Designing a minibinder against a PaaI family thioesterase

The site on this PaaI family thioesterase, from a Betaproteobacteria bacterium, poses a problem of mixed chemistry. Its strands and neighboring loops set nonpolar side chains among lysine, arginine and glutamate, so a binder has to cover greasy surface while leaving each charge either paired or open to water.

Target sequence: MLVSDRPSGFDIAIPFVEHSGIRLLETHRDKVVTELSLAAHHMNSAGYAHGGAVMTLLDVTMAIAGRMVARDPGPEDTVMATIEMKTSFMQGARGRLLCTGACIHQTRALAFCEAEIRDESGALIARASGTFRFMSRRRSPSDG

Starting binder, 90 residues: GRKIMKYTLEEVAIFRDYTGDIKVVIRNEVLVREYDEDDEYEEWYDDDTAVLTFAPDTSLEELKEKAFEKAKENLPDISREEFEKKVIVK

Folding the sequences together gives this model.
């Protein structure tokens, strides 16, 4: 489980994610749930969530989903690098967003993930798929 | 150093993303052996993954044919029977 006592819920300090207000709510082997309550600084000129905020929520959620399936090393010693993602925007967003993500296929080097965002009414806001590379979370001190 | 690589086909996964686009993911295990000046060597395992993307209406027959040709780049002697055993349609 990667949920922590940080206000954001993430086990790693991710400055961009913490600044954006994204929170990690749940991690399971087959599902990750994140949240973003939209504020003024997330909005585009039309008063809906900027596409970048929506894409960031999707990207972060899929990356955590990729971490959840990591093996040797496992999730706690893994971070993900985004290789590519594709996003479909269904409608404009306001209020509180929930993003659910999962890894749908993996190799030793890559995780293929999908995610979707829904608002509080259950309306589908956006969907994404992405390819992520497993990276070692470097923590061991070297005497060299 | 002189390097020798031995490829083993581990899996050919075929699946669709949510838009219907098709991914064909060819995963090889690669045993790498690298010799030094004294013909001593080190060896390790690497991953070789190839990813192909196809339009939603691409037939399974074409997907397999393209994947087979891709697999032969590293495994020129692989038989179609051996290749087919590794194909998983998700």
């Amino acid at each position: 489980m990667l949920v922590s006592d940080r206000p954001s819920g993430f086990d790693i300090a991710i400055p961009f994610v913490e600044h954006s207000g994204i929170r990690l709510l749940e991690t399971h082997r087959d599902k990750v749930v994140t949240e973003l309550s939209l504020a003024a600084h997330h909005m585009n000129s039309a008063g809906y969530a900027h596409g970048g905020a929506v894409m960031t929520l999707l990207d972060v959620t899929m990356a955590i989903a990729g971490r959840m399936v990591a093996r040797d090393p496992g999730p706690e010693d893994t971070v993900m690098a985004t290789i590519e993602m594709k996003t479909s925007f269904m409608q404009g967003a306001r209020g509180r967003l929930l993003c659910t993500g999962a890894c749908i296929h993996q190799t030793r080097a890559l995780a293929f993930c999908e995610a979707e965002i829904r608002d509080e009414s259950g309306a589908l806001i956006a969907r994404a798929s992405g390819t992520f590379r497993f990276m070692s979370r470097r923590r061991s001190p070297s005497d060299g | 150093g002189r390097k020798i690589m031995k490829y083993t086909l581990e899996e050919v996964a075929i699946f669709r993303d949510y838009t219907g686009d098709i991914k064909v993911v060819i995963r090889n295990e690669v045993l790498v052996r690298e010799y030094d000046e004294d013909d001593e060597y080190e060896e390790w395992y690497d991953d070789d993954t190839a990813v192909l993307t196809f339009a939603p209406d691409t037939s399974l027959e074409e997907l397999k044919e393209k994947a087979f040709e891709k697999a032969k780049e590293n495994l020129p002697d692989i038989s179609r029977e051996e290749f087919e055993k590794k194909v998983i349609v998700k």

All structures and binding effects described here are computed predictions; none was measured.

At the start, binder residues A13, F15, V25 and V51 lie over a patch formed by target I104, H105 and F112. A binder turn running from D17 to D21 meets target K86, S88 and nearby strands. Each step mutates the working design, meaning the best binder so far. Residues belong to the binder unless identified as the target's.

Step 1. The mutations are R16A, E43L and W44Y. R16, on strand 1, grazes target E114, while E43 and W44 on strand 3 have no lasting contact with the target. The set is predicted to impair binding and is dropped. The variant cannot be placed reliably on the target, and the sparse original contacts do not explain the loss.

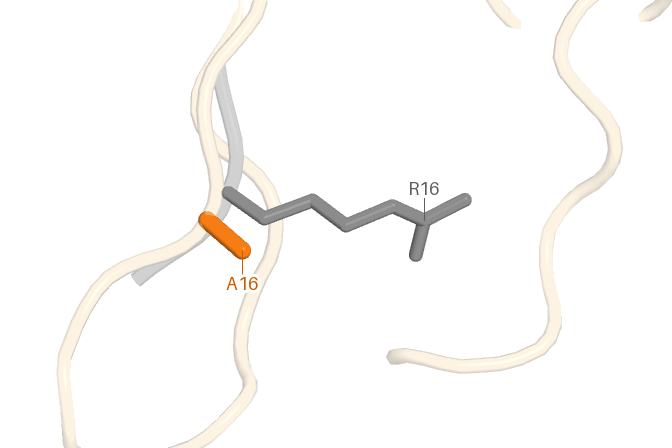
R16A, with the old side chain in gray and the new in orange; target residues, blue in the close-ups, are too distant to appear here. Throughout, dashed lines are the polar contacts of just the one model drawn; some don't hold up in repeat predictions, and the text doesn't count them.

Step 2. D21A and R27K on strand 2 come with the loop mutation D47E. D21 forms a salt bridge with target K86, R27 rests against target T107, and D47 contacts target R108 and hydrogen-bonds to the backbone of target A109. The predicted effect is strongly negative, and no trustworthy binding geometry emerges. Losing the charge pair may contribute, as may pushing the carboxylate at 47 outward by a methylene.

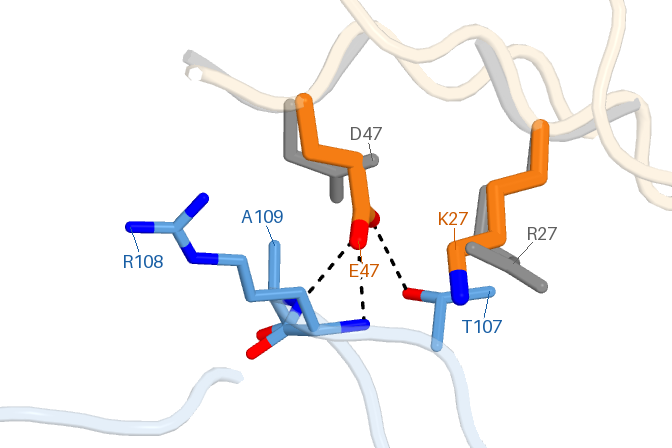
D47E and R27K beside target T107, R108 and A109.

Step 3. V25A shortens a strand 2 side chain that lies against target H105 and F112, and D47Q replaces the acid beside target R108 and A109. The pair is predicted to be very harmful, leaving the binder's position uncertain. Alanine probably covers less of the aromatic patch, and glutamine offers the arginine no opposite charge.

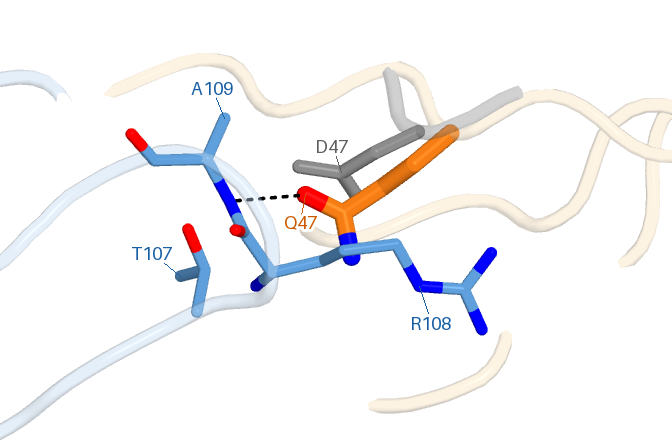
D47Q with target T107, R108 and A109.

Step 4. D46E lengthens a loop residue that only brushes target R108, while K90S replaces the C-terminal lysine, which hydrogen-bonds to target H105. Together they are predicted to impair binding. Neither new residue keeps a stable contact, so the missing bond to the histidine is a plausible cause.

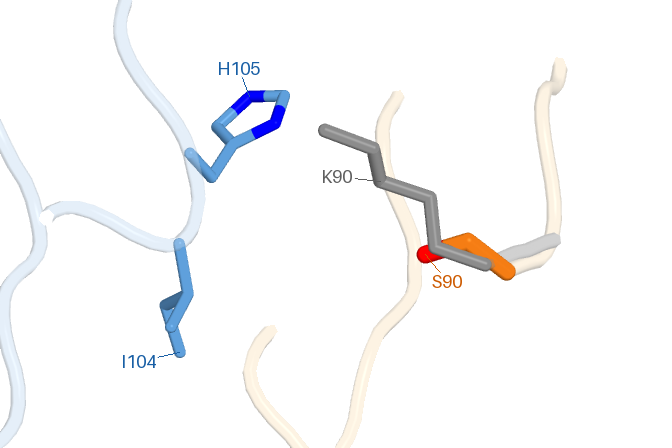
K90S near target I104 and H105.

Step 5. This step combines F15Y, Y18M and A55D. F15, on strand 1, covers target I104, H105 and F112, whereas loop residue A55 has no regular partner. In the turn, Y18 nestles among target S88, E114, R127, A128 and S129, with hydrogen bonds to target S88, E114 and R127. The predicted effect is large and negative, with no dependable model of the complex. Methionine lacks tyrosine's ring and hydroxyl, and a new hydroxyl at 15 may also be costly to bury.

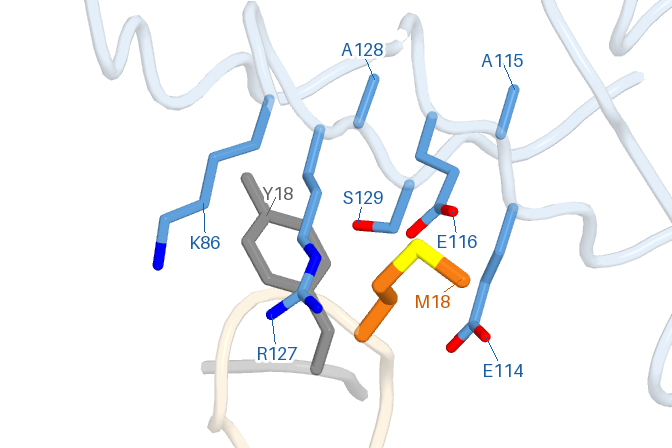
Y18M among target residues including E114, R127, A128 and S129.

Step 6. Y18E puts an acid in place of the ring lying by target S88 and E114, and Y45A trims a strand 3 residue that skims target R108. These mutations are predicted to impair binding severely. The new contacts are unresolved, but glutamate would plausibly lose the ring's packing and repel target E114.

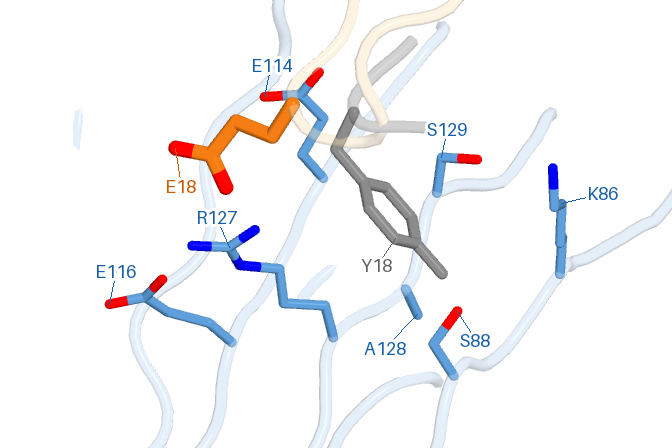
Y18E with target K86, S88, E114 and R127 among its neighbors.

Step 7. F15N changes the ring over target I104, H105 and F112, and T49K changes a strand 4 residue in light contact with target T107 and L110. The combination is predicted to be very harmful and yields no clear docking arrangement. A small amide is probably poor cover for nonpolar surface, and lysine may fit badly beside the target's leucine.

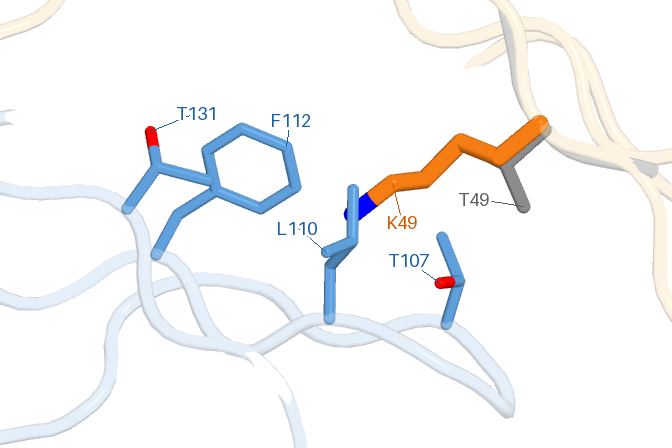
T49K, overlaid on the earlier pose, with target T107, L110, F112 and T131.

Step 8. D17A replaces a strand 1 acid paired with target K86, and V25I enlarges the valine against target H105 and F112. The predicted effect is sharply negative. With the placement in doubt, the lost salt bridge and crowding at 25 both remain possible explanations.

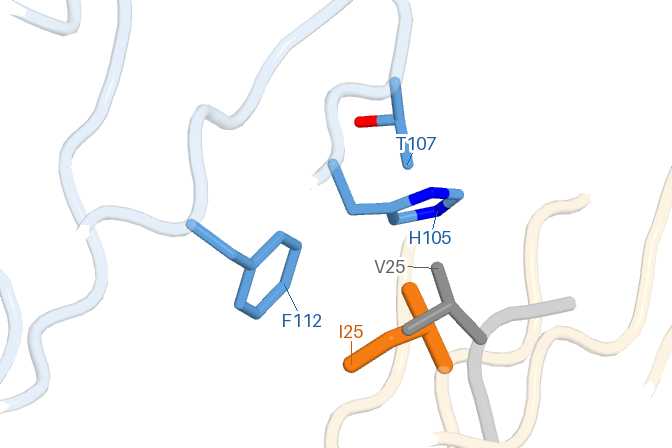
V25I next to target H105, T107 and F112.

Step 9. A13S adds a hydroxyl where strand 1 meets target H105, and D46A removes an acid at the fringe of target R108. The pair is predicted to impair binding greatly, and the binder finds no convincing position. The spot against the histidine may prefer a small nonpolar group, although the lost negative charge could matter too.

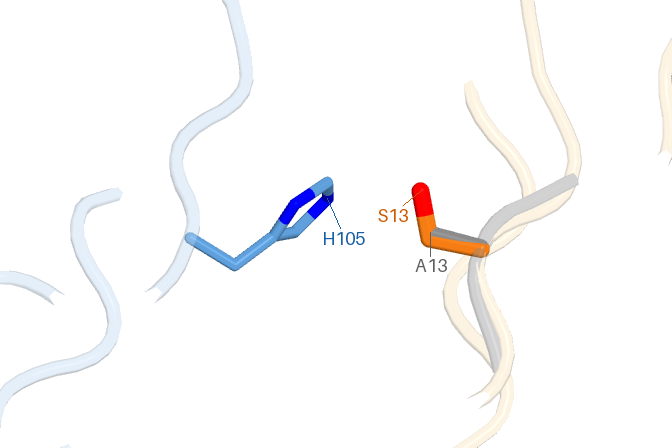
A13S, superimposed on the earlier pose, beside target H105.

Step 10. E11F and K90R both alter neighbors of target H105, which E11 on strand 1 touches lightly and K90 hydrogen-bonds. They are predicted to be highly harmful. No reliable complex shows why, but there may be too little room around the histidine for bulkier groups.

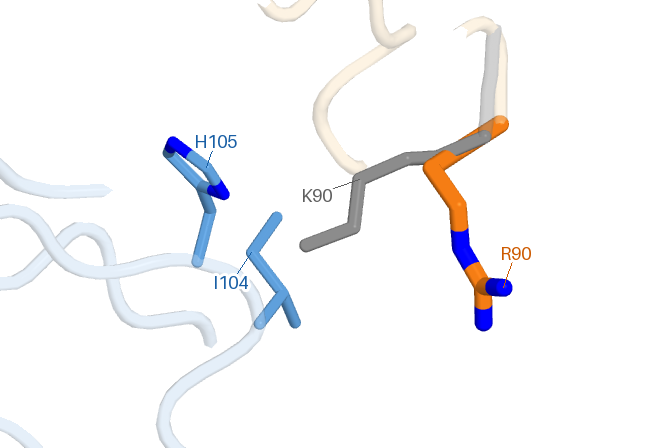
K90R, laid onto the earlier pose, with target I104 and H105.

Step 11. F15Y, on the patch of target I104, H105 and F112, is paired with K23W, which replaces a strand 2 lysine bridged to target E84. The predicted effect is strongly negative, and the binding mode is unclear. Both variants with Y15 fare poorly, which casts suspicion on the hydroxyl, but each also changes another contacting residue. The working design is still the starting sequence.

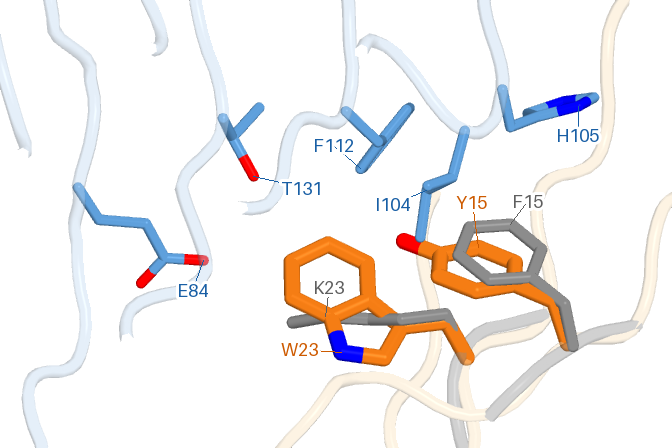
F15Y and K23W, overlaid on the earlier pose, near target E84, I104, H105 and F112.

Step 12. R27S and D36N on strand 2 are combined with W44Y on strand 3. R27 leans on target T107, and neither D36 nor W44 has a consistent target partner. The set is predicted to improve binding greatly and becomes the working design. The binder shifts: S27 still meets target T107, and Y44 now lies against target R138. Meanwhile V25 leaves target H105, and D47 loses its bond to target A109. Removing an arginine near the target's arginine-rich loops may ease repulsion and let strand 3 approach, although no single mutation can take the credit.

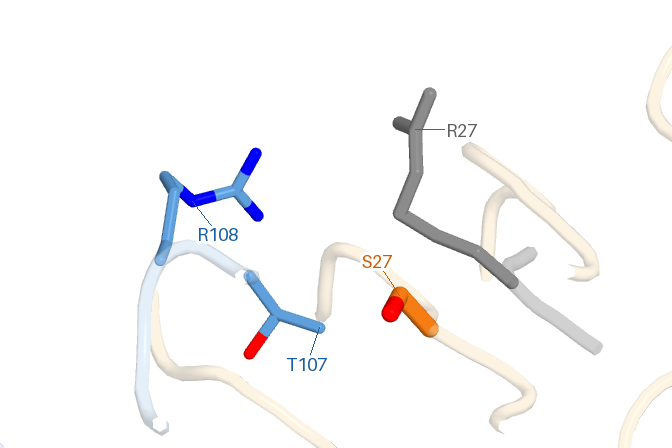
R27S beside target T107 and R108.

Step 13. The mutations are F15D, E43V and D47E. F15 covers target I104, H105 and F112, and in the shifted arrangement E43 rests on target P141 while D47 pairs with target R108. This variant is predicted to be very harmful and is discarded. Its contacts cannot be assigned, but burying a charge at 15 is a likely penalty, consistent with the other replacements of that ring.

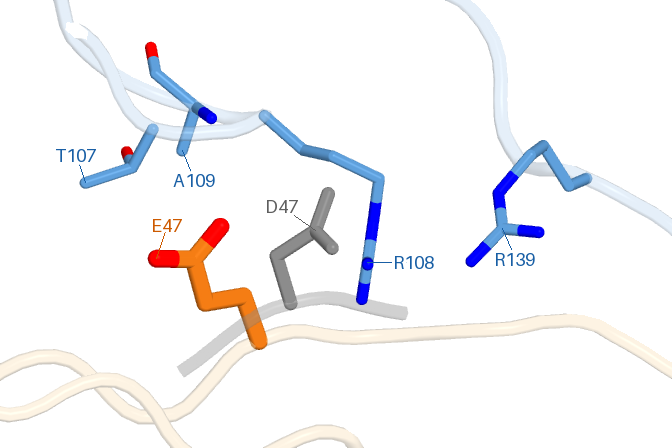
D47E, superimposed on the earlier pose, with target T107, R108, A109 and R139.

Step 14. E29A removes a strand 2 acid bridged to target R108 and R139, and K90M replaces the lysine that now hydrogen-bonds to target H105 and the backbone of target I104. The predicted effect is negative, so neither is kept. A29 has no stable partner, and M90 settles against target T107 and F112. The binder moves, taking F15 off target H105 and leaving D17 near the like charge of target E84 instead of paired with target K86. The original charged residues probably help hold the binder in register.

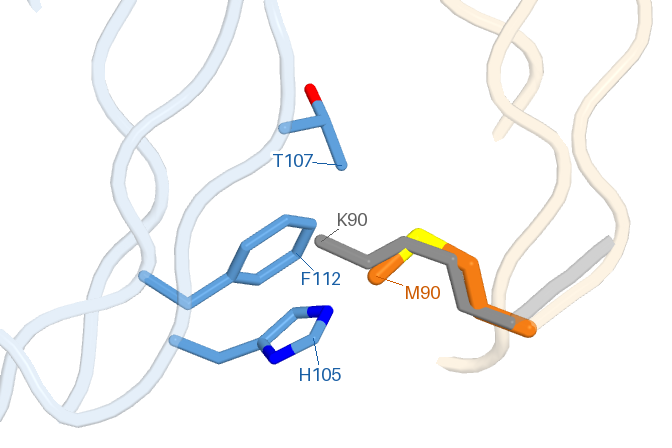
K90M, with the old binder laid onto the new pose, near target H105, T107 and F112.

Step 15. R16A shortens a residue that grazes target I104 and E114, and T49A shortens one that sits against target L110. The pair is predicted to be helpful, and both mutations join the working design. A16 still brushes target I104, and A49 stays on target L110. Such similar contacts explain little, though alanine may suit the leucine better than polar threonine does.

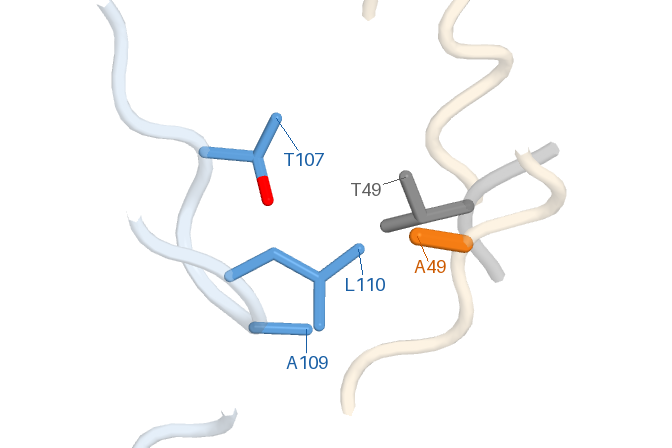
T49A with target T107, A109 and L110.

Step 16. Y18H exchanges the ring lying among target S88, E114 and R127 to S129, and V51W enlarges a strand 4 residue touching target F112. The pair is predicted to be harmless but no real gain, so the working design stands. H18 hydrogen-bonds to target S88 and S129 and keeps much of the packing. W51 spreads over target I83, E84, L110, F112 and T131, with a hydrogen bond to target E84, and V25 regains target H105. A polar ring may serve at 18 where methionine and glutamate apparently do not, or a gain at 51 may mask a loss.

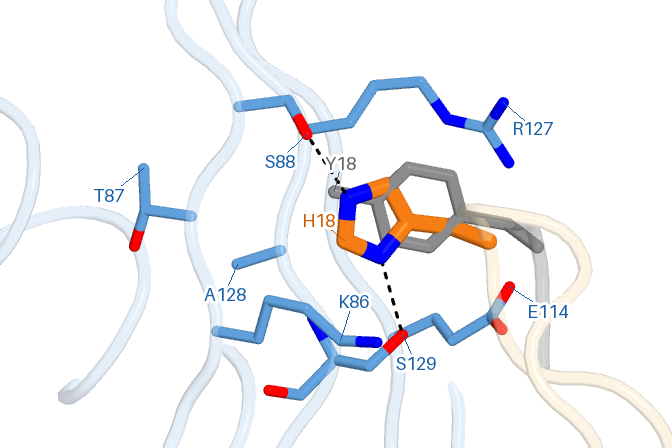
Y18H among target residues including K86, S88, E114 and S129.

Step 17. M5K alters a strand 1 residue with no persistent target contact, and E43L alters one that now only skims target P141. The mutations are predicted to improve binding and are kept. K5 remains without a partner, while L43 sits against target P141. Leucine plausibly matches the nonpolar proline ring better than glutamate does, though its effect is not separated from that of M5K.

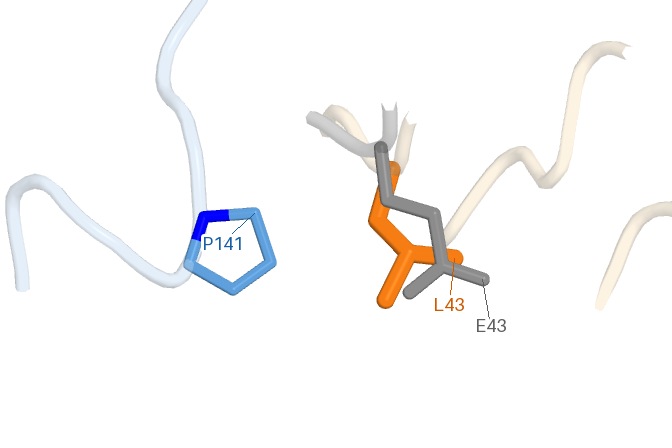
E43L beside target P141.

The best design overall comes from step 17 and carries M5K, R16A, R27S, D36N, E43L, W44Y and T49A. It is predicted to bind far better than the start, with a confidently modelled interface. It includes every mutation from step 1, so a set predicted to be harmful can still contain changes that are acceptable in another background.

Final sequence: GRKIKKYTLEEVAIFADYTGDIKVVISNEVLVREYNEDDEYELYYDDDAAVLTFAPDTSLEELKEKAFEKAKENLPDISREEFEKKVIVK

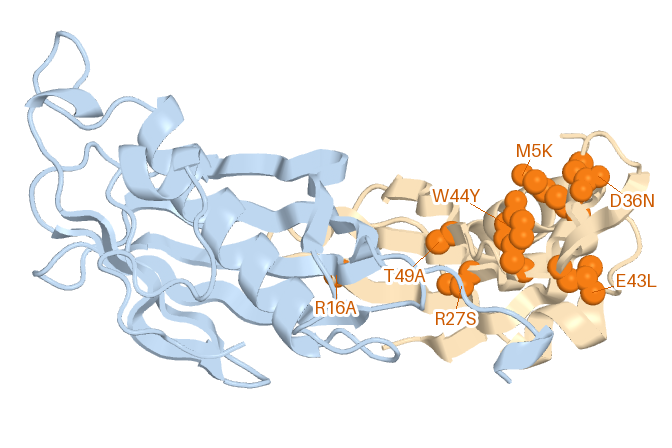
The final complex, with the target in pale blue, the binder in pale orange and the side chains that differ from the start as orange spheres.

For this target, the predictions favor a closely fitted nonpolar center: phenylalanine at 15 over target I104, H105 and F112, alanine at 13 against target H105, and valine at 25 against target F112. Alanine at 49 suits target L110, while 51 appears to accept valine or tryptophan. Position 18 does best with a ring that can hydrogen-bond to target S88.

Around that center, the predictions favor complementary polar groups: D17 and D21 for target K86, E10, E29 and D47 for target R108 and R139, and K90 for target I104 and H105. A small residue at 27 accompanies a broader interface, in which L31, L43, Y44 and Y45 cover the target stretch from R138 to P141.

The predictions argue against polar or charged replacements at 15, losing the ring at 18, resizing V25, lengthening D47, replacing K90, and removing acids that pair with the target's basic residues. Because every step changes several residues, each of these preferences is an inference from combinations.